The target is a DUF4873 domain-containing protein from an Acidimicrobiia bacterium, possibly just one domain of it.

Target sequence: MSYQGYVRVIGEGGNILDVVEASLGAIDHPGHRWGGTMIVWSGGALDGKTMMVDLEVPGSFRAPALILPGPVSGKQRQVSVLGSGDSPFGS

Starting antibody Fv, numbered sequentially along each chain: VH: EVQLVQSGAEVKKPGESLNISCKASGYSFTDYFIAWVRQLPGKGLEWMGIIDPDDSGTRYSPSFQGQVTISADKSISTAYLQWRSLKASDSAVYYCARFRMPLTDKVLWGRGTLVTVSS VL: QSVLTQPPSVSGAPGQRVTISCAGSSSNIDLLVRLYWYQQLPGTAPKLLIYGYNNRPSGVPDRFSGSKSGTSASLAITGLQAEDEADYYCQSLPDYGGIRLVFGTGTKVTVL

A model of the two together, with the target as the first chain:
């Protein structure tokens, strides 16, 4: 089960930090059943930080995730996603 | 002083080529996108395309794909908008503008280049 | 292609409040978080008034404000002054993973 599309990234207090392209699926990771990658603009709220957010796939519930900075390409950065709890896609 | 300086007004005939320029100063040219925007007489703003001067990556509006070429020379901090063959309908003011994502207050516009194409 | 619709014109007397709407067609809430407002005085280049739908750059008078509600954004001008007579444009970046700009249809503000 996988999801390719945009997600809303929700910060503390329920505010939308950004809307980004994500590639999400099942992962083989201790403590995390789903995750993947997001592409974010460098210099923004999501750039260069390890942080907890909620991710909202369109039409689904907000799911907690840990995001971690990855490689920069041009003005964008790849960000790794380690989801918590139930996957917000494919249910 | 941070500014975008556009080349001067042009008077051309249909079928002629044209290259207009947008020279950046006062900031790191490769840190921002440069967009080109057309304004026909008495009309609104129309996005034509955008370039990342760092890697010359471009994106064109569908209405302008194949009609113009956008380029940049980062060694002289200059972006270009080029036509191979002008039409009378290309008579307009052309703006360059500096943008960056995420959204910031660092948006900056050039003063515009008036292009007049007539027989 | 996304379209941002604005009223063609609005008017007000000096000192009054006017509002300019900017309505998208789909995924409008996402468009609104990436919204700019510009003022274009006659014969001049556009000038940034608002970014991120409600943030005012330094040097822009506080009588200019932006907001959003549901599927639309608004620019408000309070204490309307003669120098506010201009064209106003909203502009968004509707692509989530790329760069594409969409301008609103433009609104002429007339001061009576």
């Amino acid at each position: 089960m996988s999801y390719q599309g945009y997600v809303r990234v929700i910060g503390e207090g329920g505010n939308i930090l950004d809307v980004v392209e994500a590639s999400l699926g099942a992962i083989d990771h201790p403590g995390h059943r789903w995750g993947g990658t997001m592409i974010v603009w460098s210099g923004g709220a999501l750039d260069g930080k390890t942080m907890m957010v909620d991710l909202e796939v369109p039409g689904s519930f907000r799911a907690p995730a840990l995001i971690l900075p990855g490689p920069v390409s041009g003005k964008q950065r790849q960000v790794s996603v380690l989801g918590s709890g139930d996957s917000p896609f494919g249910s | 002083e941070v500014q975008l300086v556009q080349s001067g007004a042009e008077v051309k005939k249909p079928g002629e080529s044209l290259n207009i320029s947008c020279k950046a100063s006062g900031y790191s040219f490769t840190d921002y996108f440069i967009a080109w925007v057309r304004q026909l007489p008495g009309k609104g703003l129309e996005w034509m395309g955008i370039i990342d001067p760092d890697d010359s990556g471009t994106r064109y509006s569908p209405s302008f794909q194949g009609q113009v070429t956008i380029s940049a020379d980062k060694s002289i901090s200059t972006a270009y908008l080029q036509w191979r063959s002008l039409k009378a309908s290309d008579s307009a003011v052309y703006y360059c503008a500096r943008f960056r994502m995420p959204l910031t207050d660092k948006v900056l516009w050039g003063r515009g280049t008036l292009v007049t194409v007539s027989s | 292609q996304s379209v941002l619709t604005q009223p063609p014109s609005v008017s007000g007397a000096p000192g009054q409040r006017v509002t300019i709407s900017c309505a998208g067609s789909s995924s409008n809430i996402d468009l609104l978080v990436r919204l700019y407002w510009y003022q274009q005085l006659p014969g001049t280049a556009p000038k940034l008034l608002i970014y991120g739908y409600n943030n005012r750059p330094s040097g822009v008078p506080d009588r200019f404000s932006g907001s959003k509600s549901g599927t639309s954004a608004s620019l408000a001008i309070t204490g309307l002054q003669a120098e506010d007579e201009a064209d106003y444009y909203c502009q968004s970046l509707p692509d989530y993973g790329g760069i594409r700009l969409v301008f609103g249809t433009g609104t002429k503000v007339t001061v009576l």

Every structure and binding effect described here is a computational prediction, not a measurement.

Round 1 makes the swaps VH R100Y and VL Y96F. VH Arg100 hydrogen-bonds to the target's Ser42 but sits near its like-charged Lys75, while VL Tyr96 rests on target Tyr6 and Val19. Predicted binding is stronger, and the pair becomes the current lead. VH Tyr100 keeps a hydrogen bond to the Ser42 backbone and lies against target Gly43, and VL Phe96 contacts target Tyr6 and Glu21. Relief of charge repulsion may help, though neither swap is tested alone.

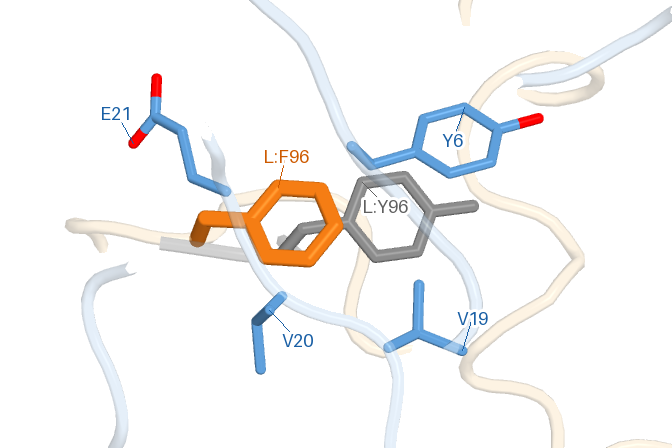
VL Y96F beside target Tyr6, Val19 and Glu21, with the old side chain in gray, the new one in orange and target residues in blue. Throughout, dashed lines are the polar contacts of just the one model drawn; some don't hold up in repeat predictions, and the text doesn't count them.

Round 2 combines VH F33W with VH D54G. VH Phe33 lies against the target's Trp41, and VH Asp54 just grazes its Lys75. The predicted effect is negative, so both swaps are dropped. The variant cannot be placed on the target with confidence. A larger ring may crowd Trp41, or the acid near Lys75 may be missed.

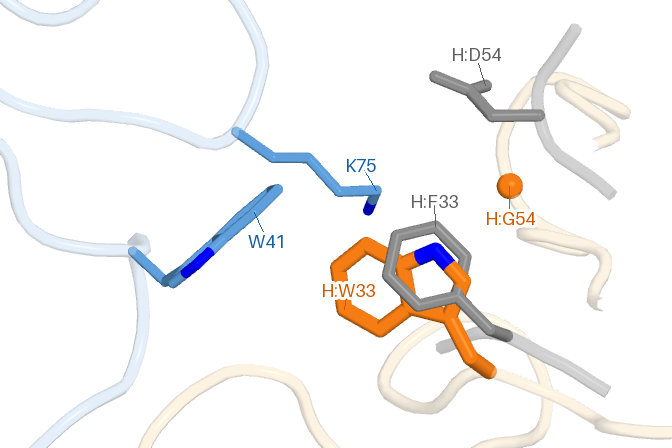
VH F33W and D54G with target Trp41 and Lys75.

Next come VH P102H and VL D30Y. VH Pro102 sits against target Trp41 and Gly44, while VL Asp30 hardly reaches target Tyr6. This variant is predicted to bind worse than the current lead and is set aside. Yet VH His102 hydrogen-bonds to the backbone of target Ser42 and Gly43, and VL Tyr30 spreads over target Tyr6, Arg8, Val19 and Pro58. These gains do not explain the result; losing proline's hold on the shape of CDR-H3 might.

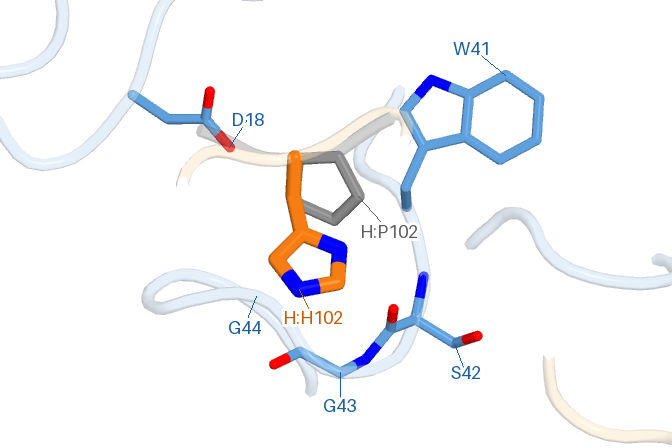
VH P102H with target Trp41, Ser42, Gly43 and Gly44.

In round 4, VH D31W and VL N55Y put aromatic rings at the margins. VH Asp31 only brushes target Lys75, and VL Asn55 has no consistent partner. Predicted affinity is lower, and the current lead stands. VH Trp31 covers target Ser42 and Gly43, while VL Tyr55 meets target Arg8, Asn15 and Ile16 and hydrogen-bonds to the Gly14 backbone. The added contacts leave the decline unexplained.

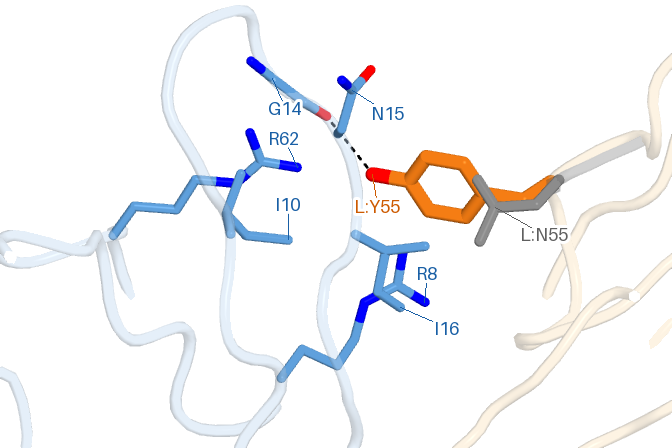
VL N55Y near target Arg8, Gly14, Asn15 and Ile16, with the old binder laid onto the new pose.

Round 5 tries VH P102S and VL R34M. The proline contacts target Trp41 and Gly44, and the arginine leans on target Val19. The modelled interface deteriorates, so neither swap stays. The binder shifts, with VL Met34 still on Val19 but VH Ser102 only skimming the target. A looser CDR-H3 could be responsible, as could the loss of positive charge near target Asp18.

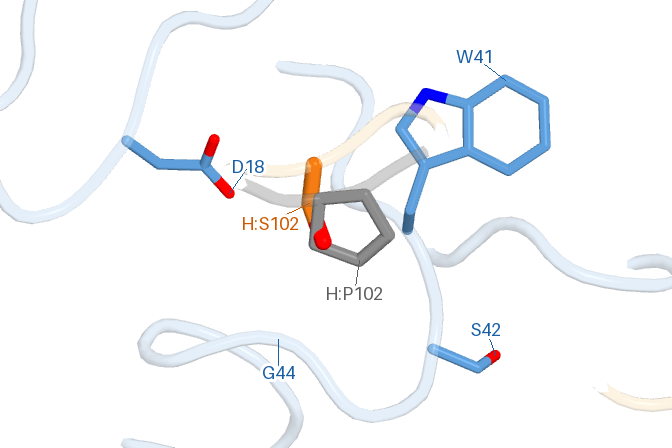
VH P102S with target Asp18, Trp41, Ser42 and Gly44.

Both swaps of round 6 are in VL: R34Y and F96T. They replace the arginine on target Val19 and the phenylalanine on target Tyr6 and Glu21. Predicted binding is much weaker, and the pair is discarded. No reliable pose emerges. Giving up a positive charge and a well-seated ring together plausibly removes much of the light chain's grip.

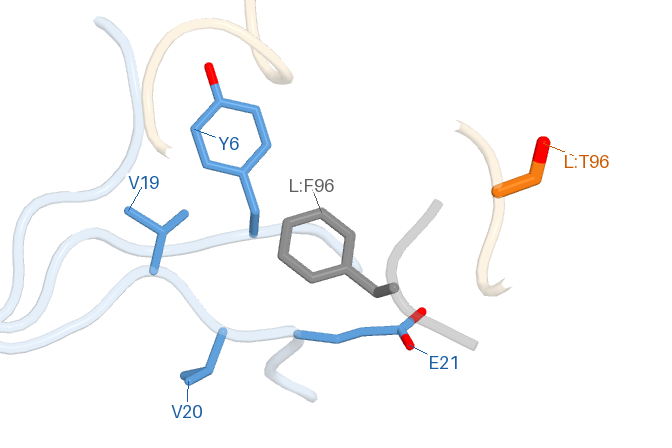
VL F96T near target Tyr6, Val19 and Glu21, with the variant laid onto the earlier design's pose.

Round 7 pairs VH D52I with VL F96G. VH Asp52 forms a salt bridge with target Lys75, and VL Phe96 contacts target Tyr6 and Glu21. The predicted effect is strongly negative, leaving the current lead in place. Again the binding geometry is uncertain. Isoleucine cannot balance the lysine's charge and glycine has no side chain to pack, so either could do the damage.

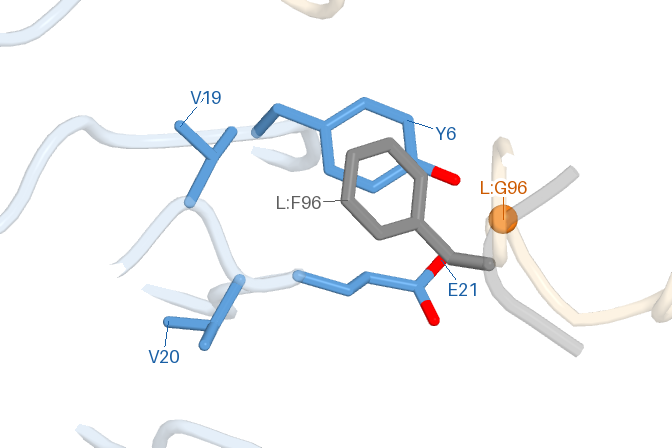
VL F96G with target Tyr6, Val19 and Glu21.

Round 8 introduces VH T30K and VL P94V. The backbone of VH Thr30 hydrogen-bonds to target Lys75, whereas VL Pro94 makes no lasting target contact. The modelled interface improves, and this becomes the current lead. VH Lys30 scarcely touches Lys75, and VL Val94 stays clear of the target, so direct contacts do not explain the gain. A change in how the neighboring loops sit is one possibility.

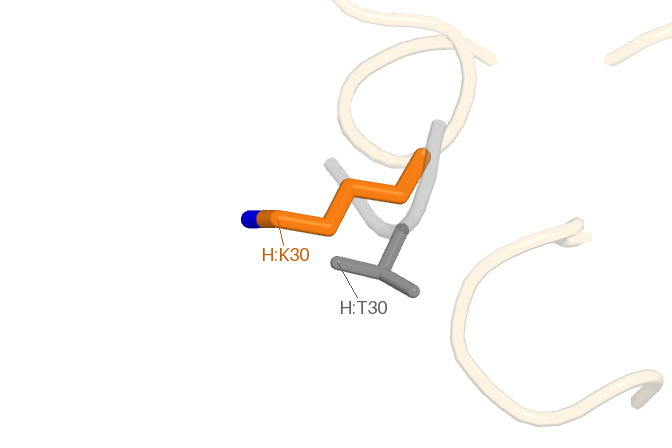
VH T30K, with no target residue close enough to be drawn.

The swaps in round 9 are VH L103R and VL G52R. In the current lead, VH Leu103 lies along target Ile16, Leu17 and Asp18, with its backbone hydrogen-bonded to Asp18. VL Gly52 grazes target Ile16. Predicted affinity is lower, and both are dropped. VH Arg103 merely brushes target Gly43, and VL Arg52 finds no steady partner. Losing leucine's fit against this partly hydrophobic stretch is a likely cost.

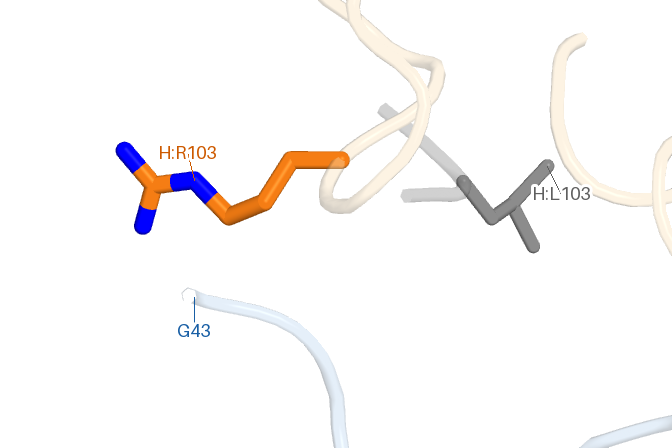
VH L103R near target Gly43, with the old binder laid onto the new pose.

Round 10 tests VH L103V with VL F96H. The leucine covers target Ile16 through Asp18, while the phenylalanine rests on target Tyr6 and bonds to it through its own backbone. The design is predicted to bind worse and is not kept. VL His96 preserves both interactions with Tyr6, but VH Val103 loses steady contact. That suggests valine is too short, although histidine's polarity may also count.

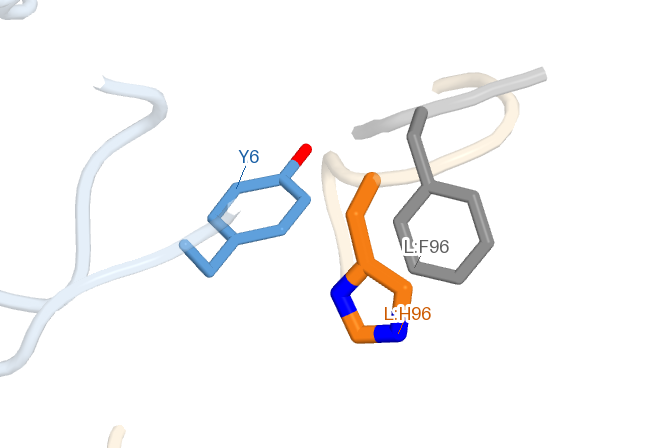
VL F96H with target Tyr6.

VL R34H and VL F96V make up round 11. VL Arg34 now has a salt bridge with target Asp18 and a hydrogen bond to the target Val19 backbone, and VL Phe96 sits on target Tyr6. The modelled interface deteriorates sharply, so the current lead is unchanged. VL His34 barely reaches Asp18, and VL Val96 touches Tyr6 without the backbone hydrogen bond. Histidine, shorter and mostly neutral, is probably a poor substitute for arginine.

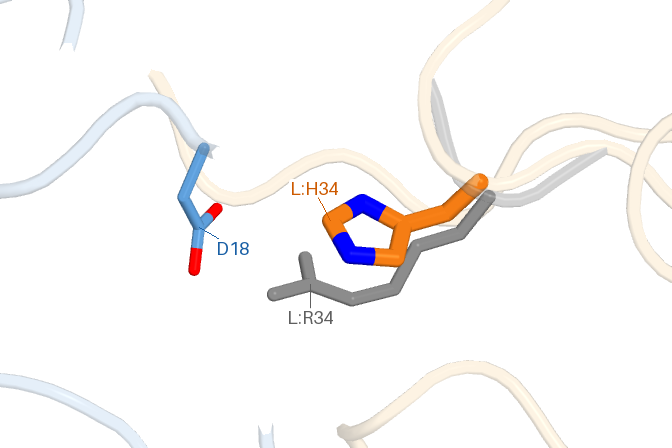
VL R34H near target Asp18, with the old binder laid onto the new pose.

Round 12 changes two CDR-H3 neighbors, VH P102L and VH L103A. The proline meets target Trp41 and Gly44, and the leucine meets target Ile16 through Asp18. The predicted effect is negative, and neither is carried forward. VH Leu102 keeps proline's partners and adds target Gly43, but VH Ala103 falls out of contact. As with valine, inadequate reach at VH 103 is a reasonable suspect.

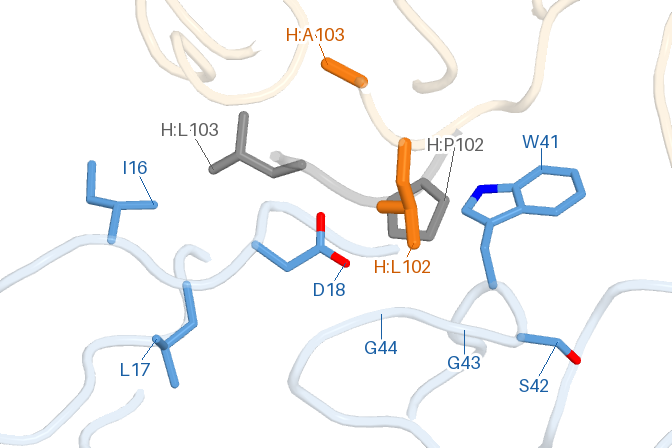
VH P102L and L103A with target Ile16 through Asp18 and Trp41 through Gly44.

In round 13, VL L32V and VL G97P replace residues that have no steady target contact in the current lead. Predicted affinity is higher, and the pair is adopted. VL Val32 remains off the target and VL Pro97 only grazes target Tyr6, but other residues engage. VL Leu31 settles on Tyr6, the VL Asp30 backbone hydrogen-bonds to target Arg8, and VH Asp52 packs against target Lys75. The swaps may work indirectly, perhaps with proline stiffening CDR-L3.

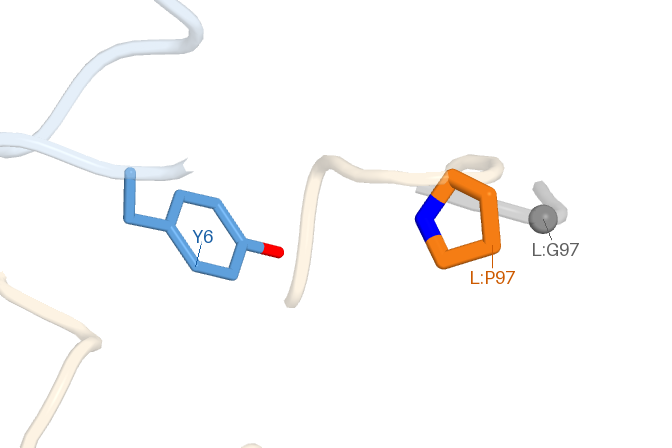
VL G97P with target Tyr6.

Round 14 applies VL D30T and VL L31Y. VL Asp30 holds target Arg8 through a salt bridge and a backbone hydrogen bond, and VL Leu31 lies on target Tyr6 and Pro58. Predicted binding is weaker, so the current lead stays. VL Thr30 just brushes Tyr6, and VL Tyr31 has no consistent contact. Threonine cannot supply the charge, and tyrosine may be too bulky for leucine's place.

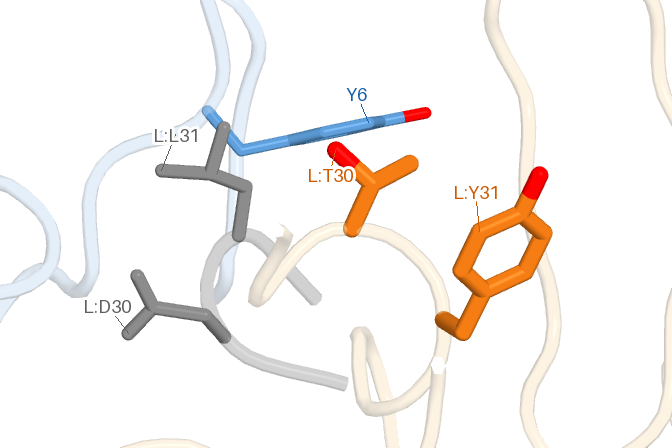
VL D30T and L31Y near target Tyr6, with the old binder laid onto the new pose.

Round 15 brings VH M101L and VL R34Q. VH Met101 rests on target Trp41, and VL Arg34 pairs with target Asp18. The variant is predicted to bind far worse and is rejected. VH Leu101 still meets Trp41, and VL Gln34 hydrogen-bonds to Asp18, but the binder shifts and VH Phe33 loses target Trp41 and Lys75. A neutral hydrogen bond may not replace the salt bridge, or branched leucine may fit differently from flexible methionine.

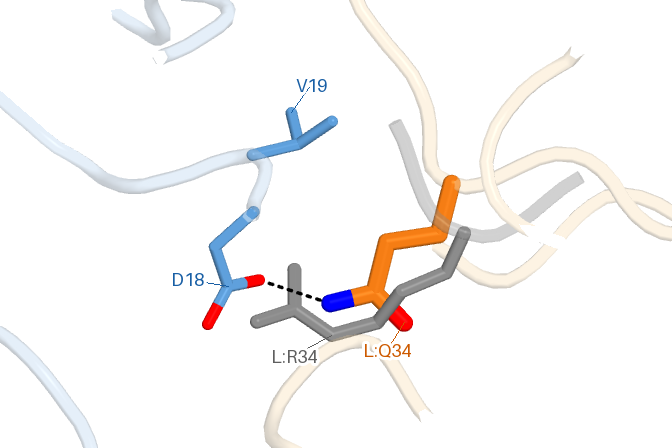
VL R34Q near target Asp18 and Val19, with the old binder laid onto the new pose.

Round 16 joins VH P102G to VL F96V. The proline now sits on target Gly43 and Gly44, while the phenylalanine contacts target Tyr6 and Glu21 and has its backbone bond to Tyr6. Predicted affinity is much lower, and the swaps are dropped. VH Gly102 only skims the target loop. VL Val96 touches target Tyr6 and Val19 but loses the hydrogen bond. Both sites probably suffer from smaller side chains.

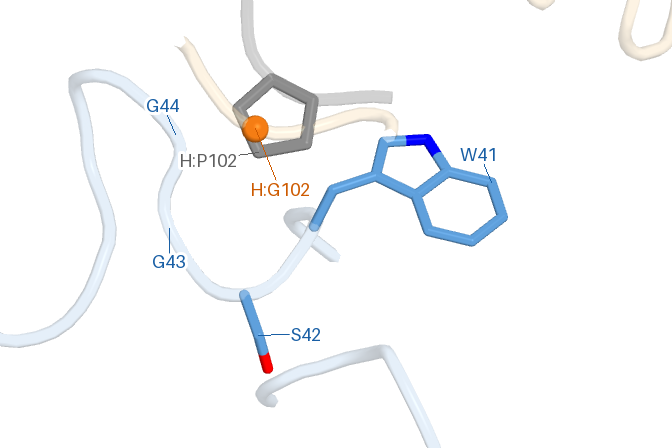
VH P102G with target Trp41 through Gly44.

Round 17 uses VH P102G with VL I99N. VH Pro102 lies on target Gly43 and Gly44, and VL Ile99 on target Trp41. The predicted effect is negative by a wide margin, and the current lead is retained. VH Gly102 hardly touches the target, VL Asn99 stays on Trp41, and VL Leu31 loses target Tyr6. Added loop flexibility and a polar amide against tryptophan are both plausible costs.

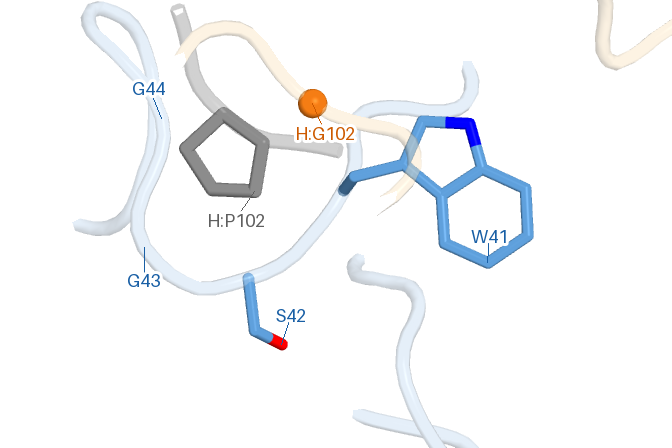
VH P102G with target Trp41, Ser42, Gly43 and Gly44.

The best design overall is that of round 13, carrying VH T30K and R100Y and VL L32V, P94V, Y96F and G97P. It is predicted to bind far better than the start, with moderate confidence in its modelled interface.

Final sequence: VH: EVQLVQSGAEVKKPGESLNISCKASGYSFKDYFIAWVRQLPGKGLEWMGIIDPDDSGTRYSPSFQGQVTISADKSISTAYLQWRSLKASDSAVYYCARFYMPLTDKVLWGRGTLVTVSS VL: QSVLTQPPSVSGAPGQRVTISCAGSSSNIDLVVRLYWYQQLPGTAPKLLIYGYNNRPSGVPDRFSGSKSGTSASLAITGLQAEDEADYYCQSLVDFPGIRLVFGTGTKVTVL

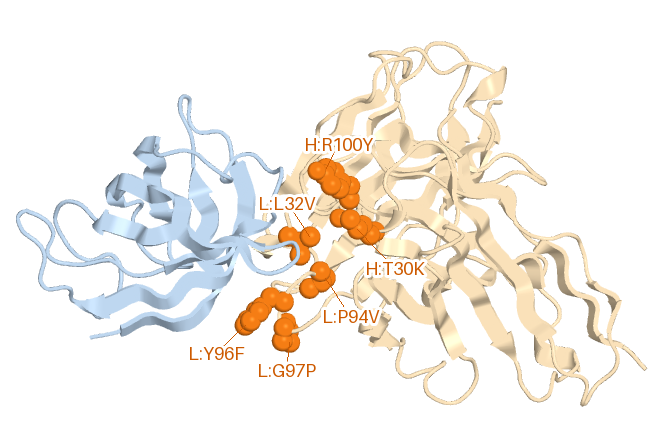
The whole final complex, with the target in pale blue, the binder in pale orange and side chains that differ from the start as orange spheres.

The predictions favor a binder that surrounds the target's Trp41 with nonpolar side chains, here VH Phe33, VH Met101 and VL Ile99, with a hydrogen bond from VL Asp95. Target Tyr6 suits an aromatic ring at VL 96, with phenylalanine faring best, and leucine at VL 31. Proline at VH 102 fits the target's Gly43 and Gly44. Around these contacts, opposite charges are favored: VH Asp52 for target Lys75, VL Asp30 for target Arg8 and VL Arg34 for target Asp18. Leucine is also preferred at VH 103, although it makes no steady contact in the final model.

The predictions argue against replacing VL Arg34 or VH Pro102, shrinking VL 96, or adding large rings at the margins simply to gain contact. Swaps that may reshape a loop while hardly touching the target look more promising. Because every swap came with a partner, these preferences for individual positions remain inferences.